Reading an antibody interface on NADH-quinone oxidoreductase subunit F

The surface of NADH-quinone oxidoreductase subunit F considered here spans helices, strands and adjoining loops, and it mixes charged, polar and hydrophobic residues. The binder designed to cover it is an antibody Fv with a heavy chain (HC) and a light chain (LC).

Target sequence: MKIKVCIGSACHVKGSRRVVEGLQYQIAERKLKDKINLGGVFCMGRCEEGVCVTVDDKFYSVAPDKVKEFFETEVLPLVK

Starting design: VH: EVQLVESGGGLVQPKGSLKLSCAASGFTFSDDEMNWVRQAPGKGLEWVARIETESDSYVTYYADSVKDRFTISRDDSQSMLYLQMNNLKTEDTAMYYCVRGPTDYWGQGTSVTVSS VL: DIQMTQSPASLSASVGETVTITCRASGNIGIYLAWFQQKQGKSPQLLVYNADVILDGVPSRFSGSGSGTQYSLKINSLQPEDFGSYYCQHDYTPKTTFGGGTKLEIK

Here is the predicted structure of the unmutated complex.
């Protein structure tokens, strides 16, 4: 599974560092580092209401304070 | 496309002054903290100065080696970053890079030589 | 201020080998460590963000690890384009510092 987080300037202002940290924590907490590849990208072209995130090319907008909920609802069910 | 283009480098005598500029395009310049990083010939990278955004009151930070001699500033309306360098020393000889955010995009650099 | 000690300063390796470069911080910097590649005559390029987050477009043979004070960059199966200089940098405090660099040369 590949997760990409936008770390470009528009997403940085919206808290992309907190989203990356939150995802790193969730992956480590659940010992999923061998199953989930977390990467960064400078621009996804869409920074509307939150931080741009893709999970296997599916687009999401993630608020920094909703990372755990996002991981539990949109990521964990897809982990084999 | 993000672009950072440095200018204003050149040859200057010790104790002289020089002002570097960095023209930014392809992103919302006012949203990011900006940095200057330098590299002396054949040496490693050295962080020089940082300036925050308007929301952080444009707070500035300097490496001890340049504090009180260098001043970082920005003009968000023109998307420009500046480095005023005063009382230059031979050890300030380096390529100077404009860097967006903590570390995520680098310009091509402008060369400064401080020599008699 | 936090100092970064990078090792080795110089490394000679052949295409196809696996190499590891290390950085040690003088104080706890958590996950706030980045790795850069600099090819001769070029500006540095970000490879790794927050210790282990690989940038899009960076080959999968690159990996970062570590937390606290100890960090590593691993390059599996070296390619000709991987030779150059590598730097670590912490971003834990506003006064960020770089490691001394590692020059990776062809044996």
């Amino acid at each position: 599974m590949k997760i990409k987080v936008c770390i470009g300037s528009a997403c940085h202002v919206k808290g992309s560092r907190r989203v990356v940290e939150g995802l790193q924590y969730q992956i480590a907490e659940r010992k999923l580092k061998d199953k989930i590849n977390l990467g960064g990208v400078f621009c996804m072209g869409r920074c509307e209401e939150g931080v741009c995130v893709t999970v296997d090319d599916k687009f999401y907008s993630v608020a920094p304070d909703k990372v755990k909920e996002f991981f539990e609802t949109e990521v964990l069910p897809l982990v084999k | 496309e993000v672009q950072l283009v440095e200018s204003g480098g050149g040859l200057v005598q010790p104790k002289g002054s020089l002002k570097l500029s960095c023209a930014a395009s392809g992103f919302t310049f006012s949203d990011d903290e900006m940095n200057w990083v330098r590299q002396a010939p054949g040496k490693g990278l050295e962080w020089v100065a940082r300036i925050e955004t308007e929301s952080d009151s444009y707070v500035t930070y300097y490496a001890d080696s340049v504090k009180d001699r260098f001043t970082i500033s920005r003009d968000d309306s023109q998307s420009m970053l500046y480095l005023q360098m005063n009382n230059l020393k031979t050890e300030d000889t380096a390529m100077y890079y404009c860097v967006r955010g903590p570390t995520d995009y680098w310009g091509q650099g402008t060369s400064v030589t401080v020599s008699s | 201020d936090i100092q970064m000690t990078q090792s080795p300063a110089s490394l000679s390796a052949s295409v196809g080998e696996t190499v590891t470069i290390t950085c040690r911080a003088s104080g706890n910097i958590g996950i706030y460590l980045a790795w850069f590649q600099q090819k001769q005559g070029k500006s540095p390029q970000l490879l790794v963000y927050n210790a282990d987050v690989i940038l899009d477009g960076v080959p999968s043979r690159f990996s970062g690890s570590g937390s606290g004070t100890q960090y590593s960059l691993k390059i599996n199966s070296l390619q000709p384009e991987d030779f150059g200089s590598y730097y670590c940098q912490h971003d834990y405090t506003p006064k960020t510092t770089f490691g001394g660099g590692t020059k990776l040369e062809i044996k």

Residues are numbered sequentially along each chain, not by an antibody scheme. All structures and outcomes here are computed predictions, untested by experiment. The starting design, which has no reliable placement on the target, is the first running best.

What does HC p.Asp31Ser/p.Asp32Arg do in CDR-H1? The pair is computed to be unfavorable and is dropped. It removes two negative charges and adds a positive one, but the binder is not reliably placed before or after, so contacts cannot explain the result.

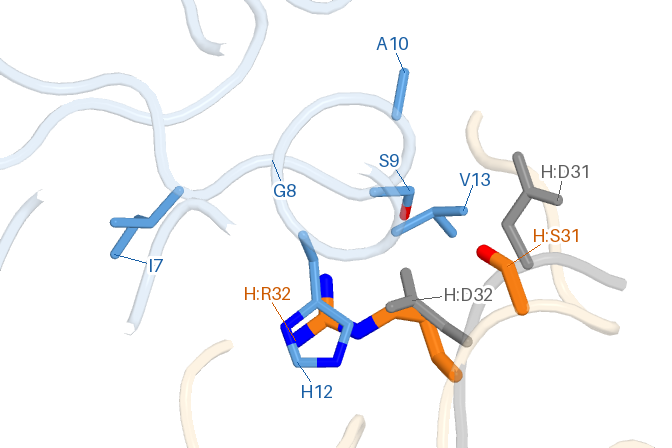
HC p.Asp31Ser/p.Asp32Arg is shown near target Ser9, His12 and Val13, with old side chains gray, new ones orange and target residues blue. Dashes in these pictures mark polar contacts in a single prediction; the description keeps to bonds found in a majority of the models.

How does LC p.Tyr32Leu/p.Tyr49Val/p.Asp52Lys fare? It is expected to reduce affinity, and the starting design stays. Tyrosines in CDR-L1 and the framework become smaller aliphatic residues, while a CDR-L2 charge is reversed. Placement remains uncertain, leaving no contacts to compare.

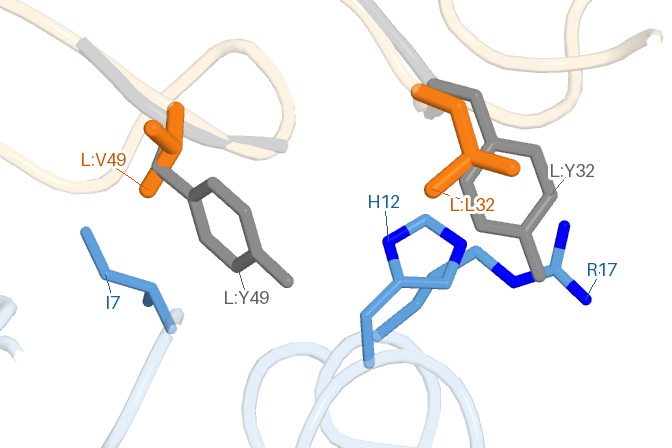
LC p.Tyr32Leu/p.Tyr49Val appears near target Ile7, His12 and Arg17, with the old binder overlaid on the new pose.

What follows from LC p.Leu55Ile in CDR-L2? This substitution is computed to be favorable and joins the running best. The binder now takes a well-defined position, with LC Ile55 resting against target Gly40 and Phe42. Leucine and isoleucine have the same size, but isoleucine branches nearer the backbone. That shape may fit this hydrophobic spot better, or favor an extended backbone beside the target strand.

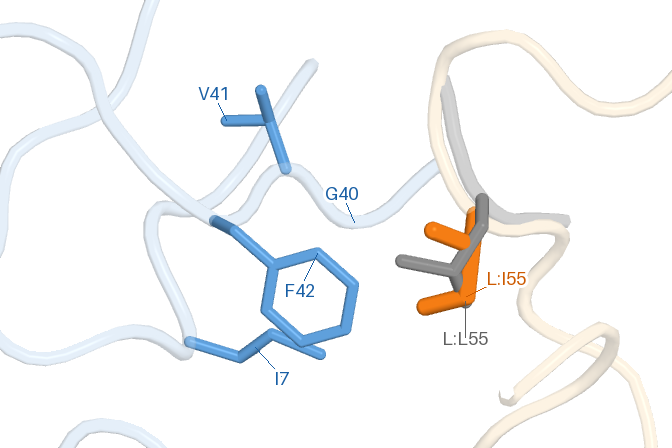
LC p.Leu55Ile is shown with target Ile7, Gly40, Val41 and Phe42.

What is the effect of HC p.Gly26Thr with LC p.Tyr32Phe/p.Tyr49Asp? The combination is expected to reduce affinity sharply and is discarded. In the running best, LC Tyr32 lies against target Arg17 and Glu21, hydrogen bonding to the latter, and LC Tyr49 covers target Ile7 and Val20. HC Gly26 makes no lasting contact. The variant loses its defined placement, perhaps because phenylalanine lacks the bonding hydroxyl and aspartate brings charge to a hydrophobic patch.

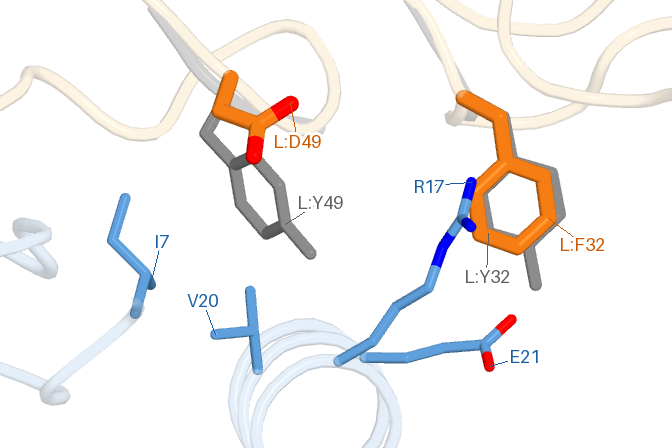
LC p.Tyr32Phe/p.Tyr49Asp is shown with target Ile7, Arg17, Val20 and Glu21.

How does the design respond to LC p.Tyr32Leu/p.Ile55Val? The change is computed to be strongly unfavorable and is not kept. The binder no longer settles reliably on the target. Leucine cannot reproduce the hydrogen bond to target Glu21, and valine offers one carbon fewer to target Gly40 and Phe42. Either loss could matter.

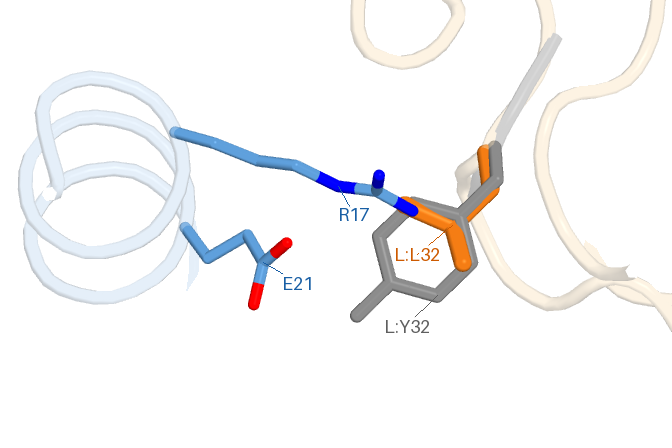
LC p.Tyr32Leu appears beside target Arg17 and Glu21, with the variant overlaid on the earlier pose.

What happens with HC p.Asp31Arg and LC p.Asp56Tyr? Predicted affinity is about the same, so the running best stands. LC Tyr56 gives up the aspartate's salt bridge to target Lys4, yet still lies against target Lys4 and Val41 and keeps the backbone hydrogen bond to target Gly40. HC Arg31 grazes target Val13, where aspartate had no stable contact. The salt bridge thus seems dispensable, though the two substitutions could offset each other.

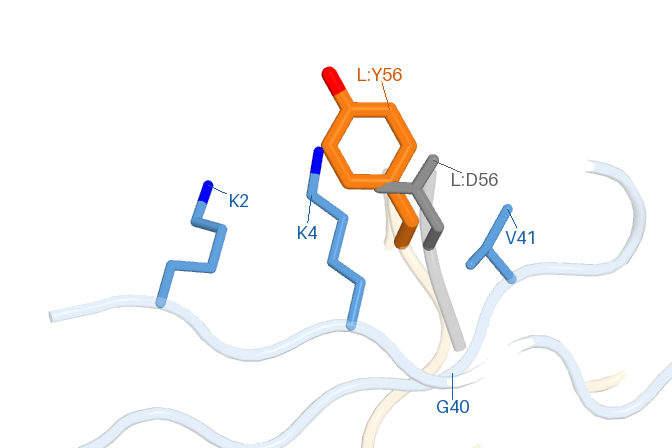
LC p.Asp56Tyr is shown with target Lys4, Gly40 and Val41.

What does HC p.Phe27Ile bring to CDR-H1? It is computed to be roughly neutral and is not adopted. Neither side chain holds a contact with the target, which probably explains why the ring can go.

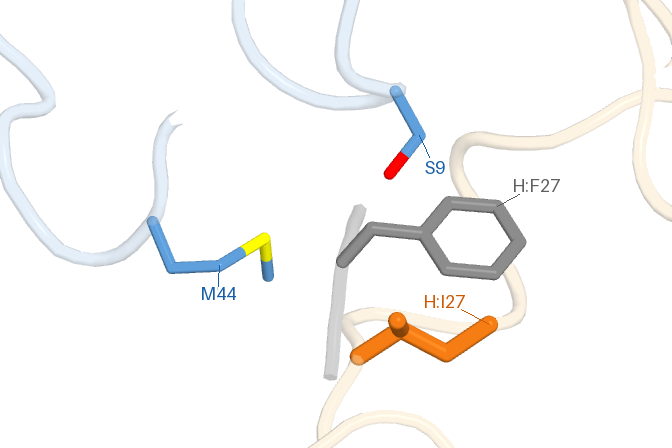
HC p.Phe27Ile is shown with target Ser9 and Met44.

How does LC p.Ile55Val/p.Asp56Glu compare with the running best? It is expected to reduce affinity greatly and is set aside. Both substitutions look conservative, yet placement becomes uncertain. Valine may fill the space at target Gly40 and Phe42 less well, while the longer glutamate may disturb the fit against target Lys4 and Val41. This round cannot separate the two.

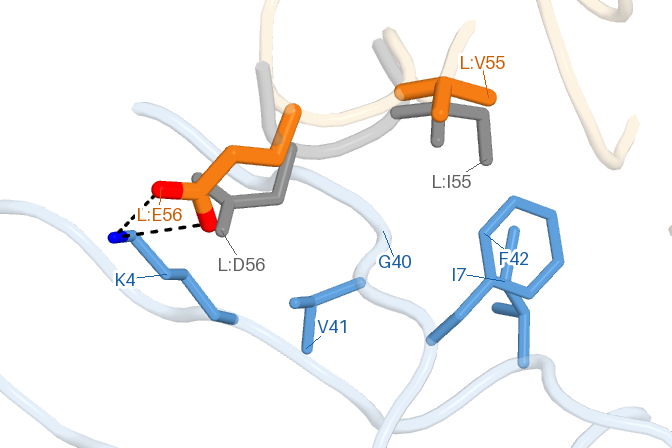
LC p.Ile55Val/p.Asp56Glu is shown with target Lys4, Gly40, Val41 and Phe42.

What comes of HC p.Gly26Arg? Affinity is expected to stay much as it is, and glycine is retained. Neither residue engages the target consistently, so the added bulk and charge likely sit outside the interface.

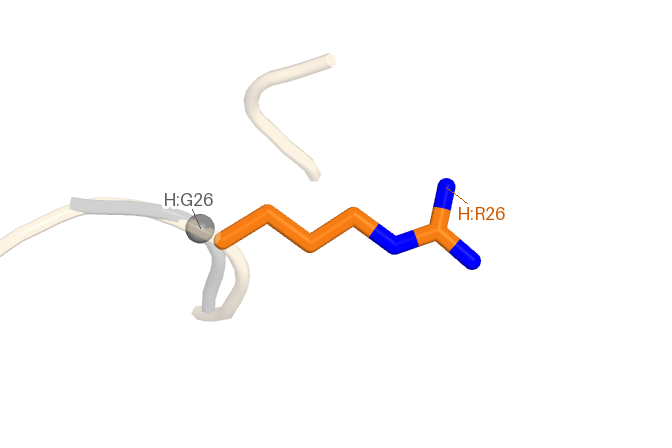
HC p.Gly26Arg is shown with the old binder overlaid on the new pose and no target residue near enough to draw.

Where does HC p.Phe27Tyr/p.Tyr105Lys with LC p.Ile55Asp lead? This set is computed to be highly unfavorable and is dropped. Beforehand, HC Tyr105 in CDR-H3 and LC Ile55 both lean on target Phe42, while HC Phe27 has no steady partner. Afterward, no dependable pose emerges. Placing two charged groups beside an aromatic ring plausibly spoils the packing, though no single substitution is isolated.

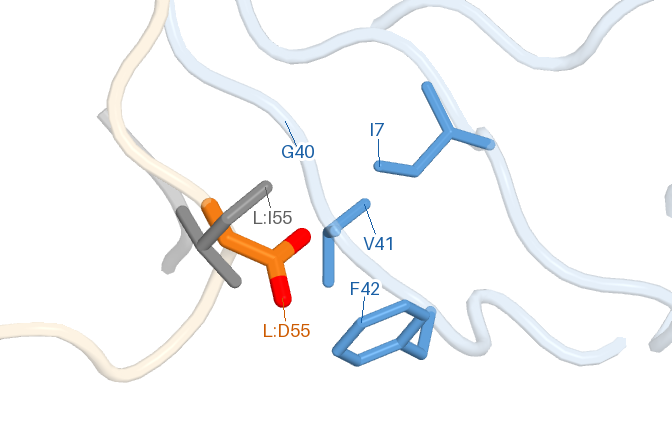
LC p.Ile55Asp appears near target Ile7, Gly40 and Phe42, with the variant overlaid on the earlier pose.

What results from HC p.Phe27Val with LC p.Tyr49Thr? The pair is computed to make little difference, and the running best is unchanged. LC Tyr49 covers target Ile7 and Val20, whereas threonine only brushes Ile7. HC Val27 gains a faint contact with target Ser9. A large ring at LC position 49 therefore appears not to be essential, at least in this pairing.

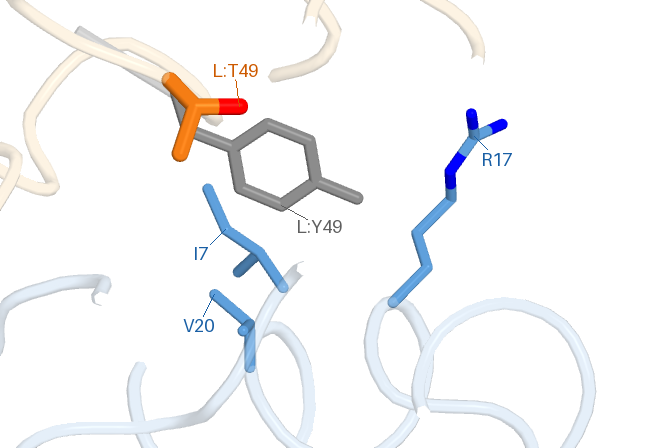
LC p.Tyr49Thr is shown with target Ile7, Arg17 and Val20.

How does LC p.Asp52Pro/p.Val53Phe play out in CDR-L2? A large reduction in affinity is expected, so it is not carried forward. LC Asp52 hydrogen bonds to target Gln24 and forms a salt bridge with target Lys33, while LC Val53 nestles among target Gln24, Leu38 and Gly39. The variant cannot be placed with confidence. Proline removes the carboxylate and restricts the backbone, and phenylalanine may be too bulky for the valine's niche.

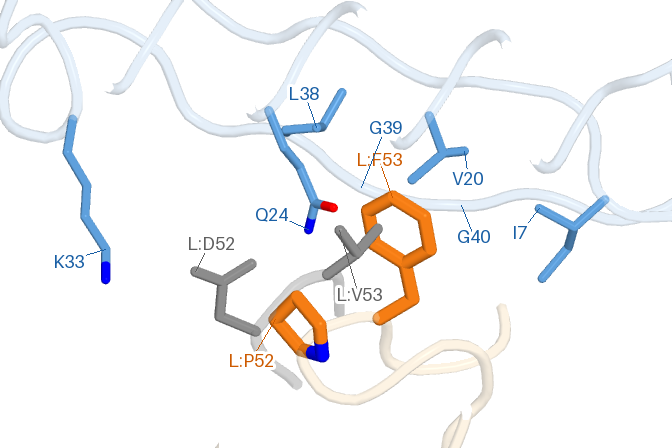
LC p.Asp52Pro/p.Val53Phe is shown with target Gln24, Lys33, Leu38 and Gly39.

What about HC p.Thr28Tyr with LC p.Val53Glu? This pair is computed to be very unfavorable and is discarded. The defined pose is again lost. Since HC Thr28 has no stable target contact, the likelier cause is glutamate, which would bring a longer, charged side chain against target Leu38 and Gly39.

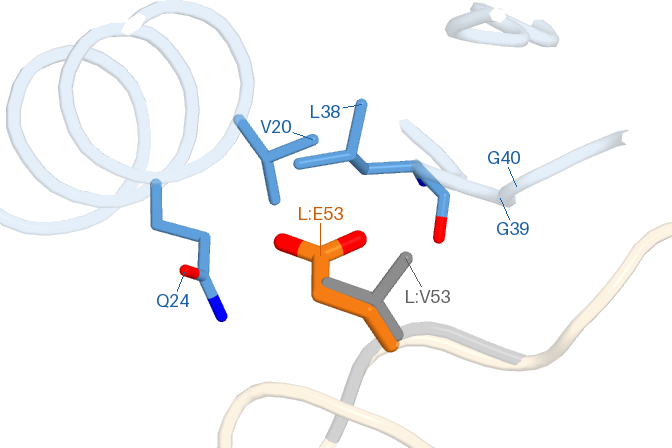
LC p.Val53Glu appears near target Gln24, Leu38 and Gly39, with the variant overlaid on the earlier pose.

What does LC p.Ile31Pro do in CDR-L1? It is expected to leave affinity essentially unchanged and is not kept. Isoleucine skims target Glu21 and Gln24, while proline sits more closely against Glu21 alone. The trade appears to be an even one.

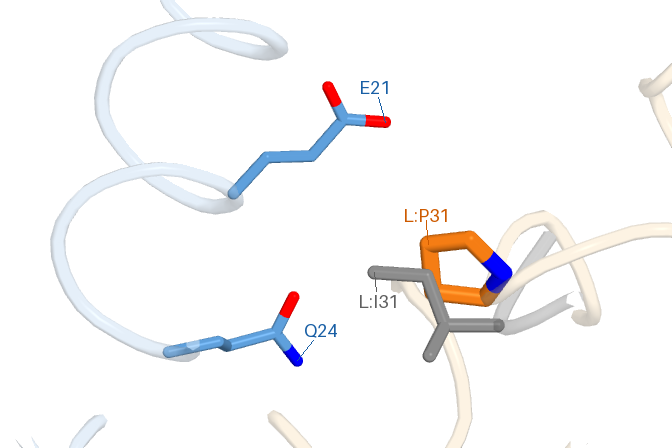
LC p.Ile31Pro is shown with target Glu21 and Gln24.

How does HC p.Glu33Trp with LC p.Tyr32Arg fare? The pair is expected to enhance affinity greatly, and both substitutions enter the running best. HC Glu33 in CDR-H1 has no steady partner, but tryptophan lays its broad ring against target His12. LC Arg32 replaces the tyrosine's hydrogen bond to target Glu21 with a salt bridge, and LC Asn50 gains a hydrogen bond to the same glutamate. The arginine also lies against target Arg17, bringing like charges together. The new contacts seem to outweigh any repulsion, but neither substitution can take the credit alone.

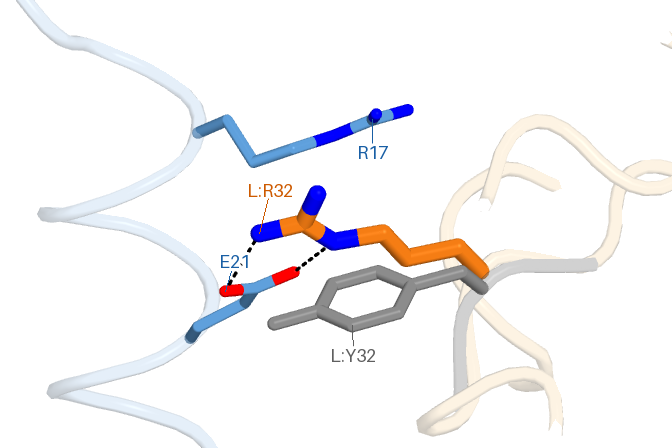
LC p.Tyr32Arg is shown with target Arg17 and Glu21.

What is the effect of HC p.Pro102Asn/p.Asp104Glu/p.Tyr105Phe in CDR-H3? The set is computed to be favorable and is carried forward. HC Asn102 keeps the proline's light contacts with target Ile7 and Ser9 and also brushes target His12. HC Glu104 rests on target Phe42, as aspartate does. HC Tyr105 no longer has a steady target contact by this round, and phenylalanine makes none either. These small differences do not clearly explain the gain.

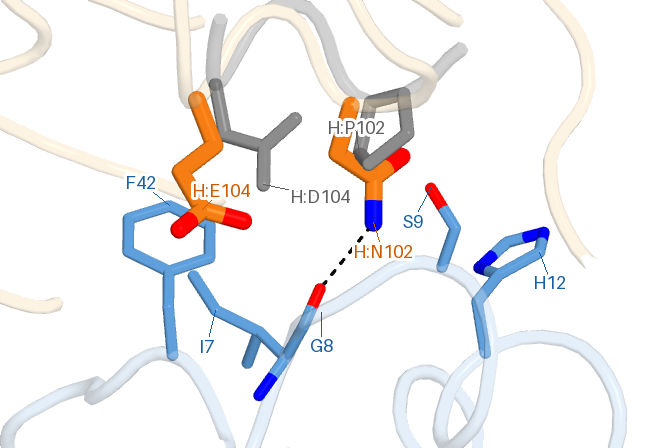
HC p.Pro102Asn/p.Asp104Glu is shown with target Ile7, Ser9, His12 and Phe42.

The best design overall combines HC p.Glu33Trp/p.Pro102Asn/p.Asp104Glu/p.Tyr105Phe with LC p.Tyr32Arg/p.Leu55Ile. Its interface is modelled with confidence, and its predicted binding is far better than that of the starting design.

Final design: VH: EVQLVESGGGLVQPKGSLKLSCAASGFTFSDDWMNWVRQAPGKGLEWVARIETESDSYVTYYADSVKDRFTISRDDSQSMLYLQMNNLKTEDTAMYYCVRGNTEFWGQGTSVTVSS VL: DIQMTQSPASLSASVGETVTITCRASGNIGIRLAWFQQKQGKSPQLLVYNADVIIDGVPSRFSGSGSGTQYSLKINSLQPEDFGSYYCQHDYTPKTTFGGGTKLEIK

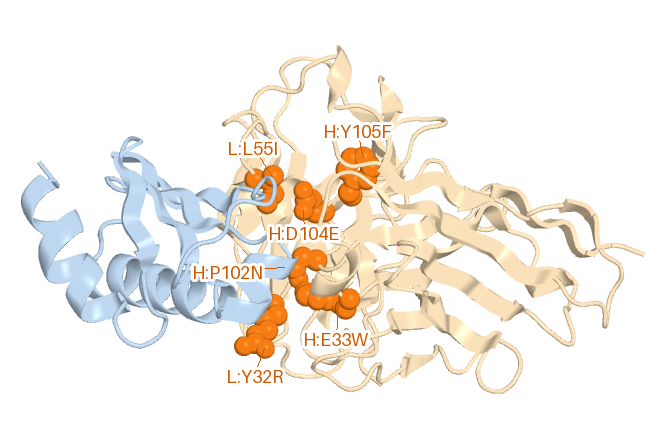
The whole final complex is shown with the target pale blue, the binder pale orange and side chains that differ from the start as orange spheres.

For this target, the predictions favor a CDR-L2 that runs along the strand from target Leu38 to Val41, with LC Ile54 and Asp56 making backbone hydrogen bonds to target Gly40. The clearest preference, isolated by a single substitution, is for isoleucine at LC position 55, which shares target Phe42 with LC Leu46 and HC Glu104. A compact hydrophobic residue appears to suit LC position 53, and a carboxylate at LC position 52 meets target Gln24 and Lys33.

On the helical side, the predictions favor arginine at LC position 32, facing target Glu21, together with a large aromatic residue at HC position 33, against target Ser9 and His12. Polar partners complete the modelled interface: LC Asn50 bonds to target Glu21 and Gln24, LC Tyr49 and Asp91 engage target Arg17, and HC Asp32 bonds to target Ser9. HC positions 26 and 27 and LC position 31 offer little leverage in the single substitutions tried.

The changes to avoid are inferred from combined substitutions, so each is less certain individually. The predictions disfavor designs with valine or aspartate at LC position 55, a bulky or acidic residue at LC position 53, proline at LC position 52, aspartate at LC position 49, or a side chain at LC position 32 that cannot make a polar contact with target Glu21.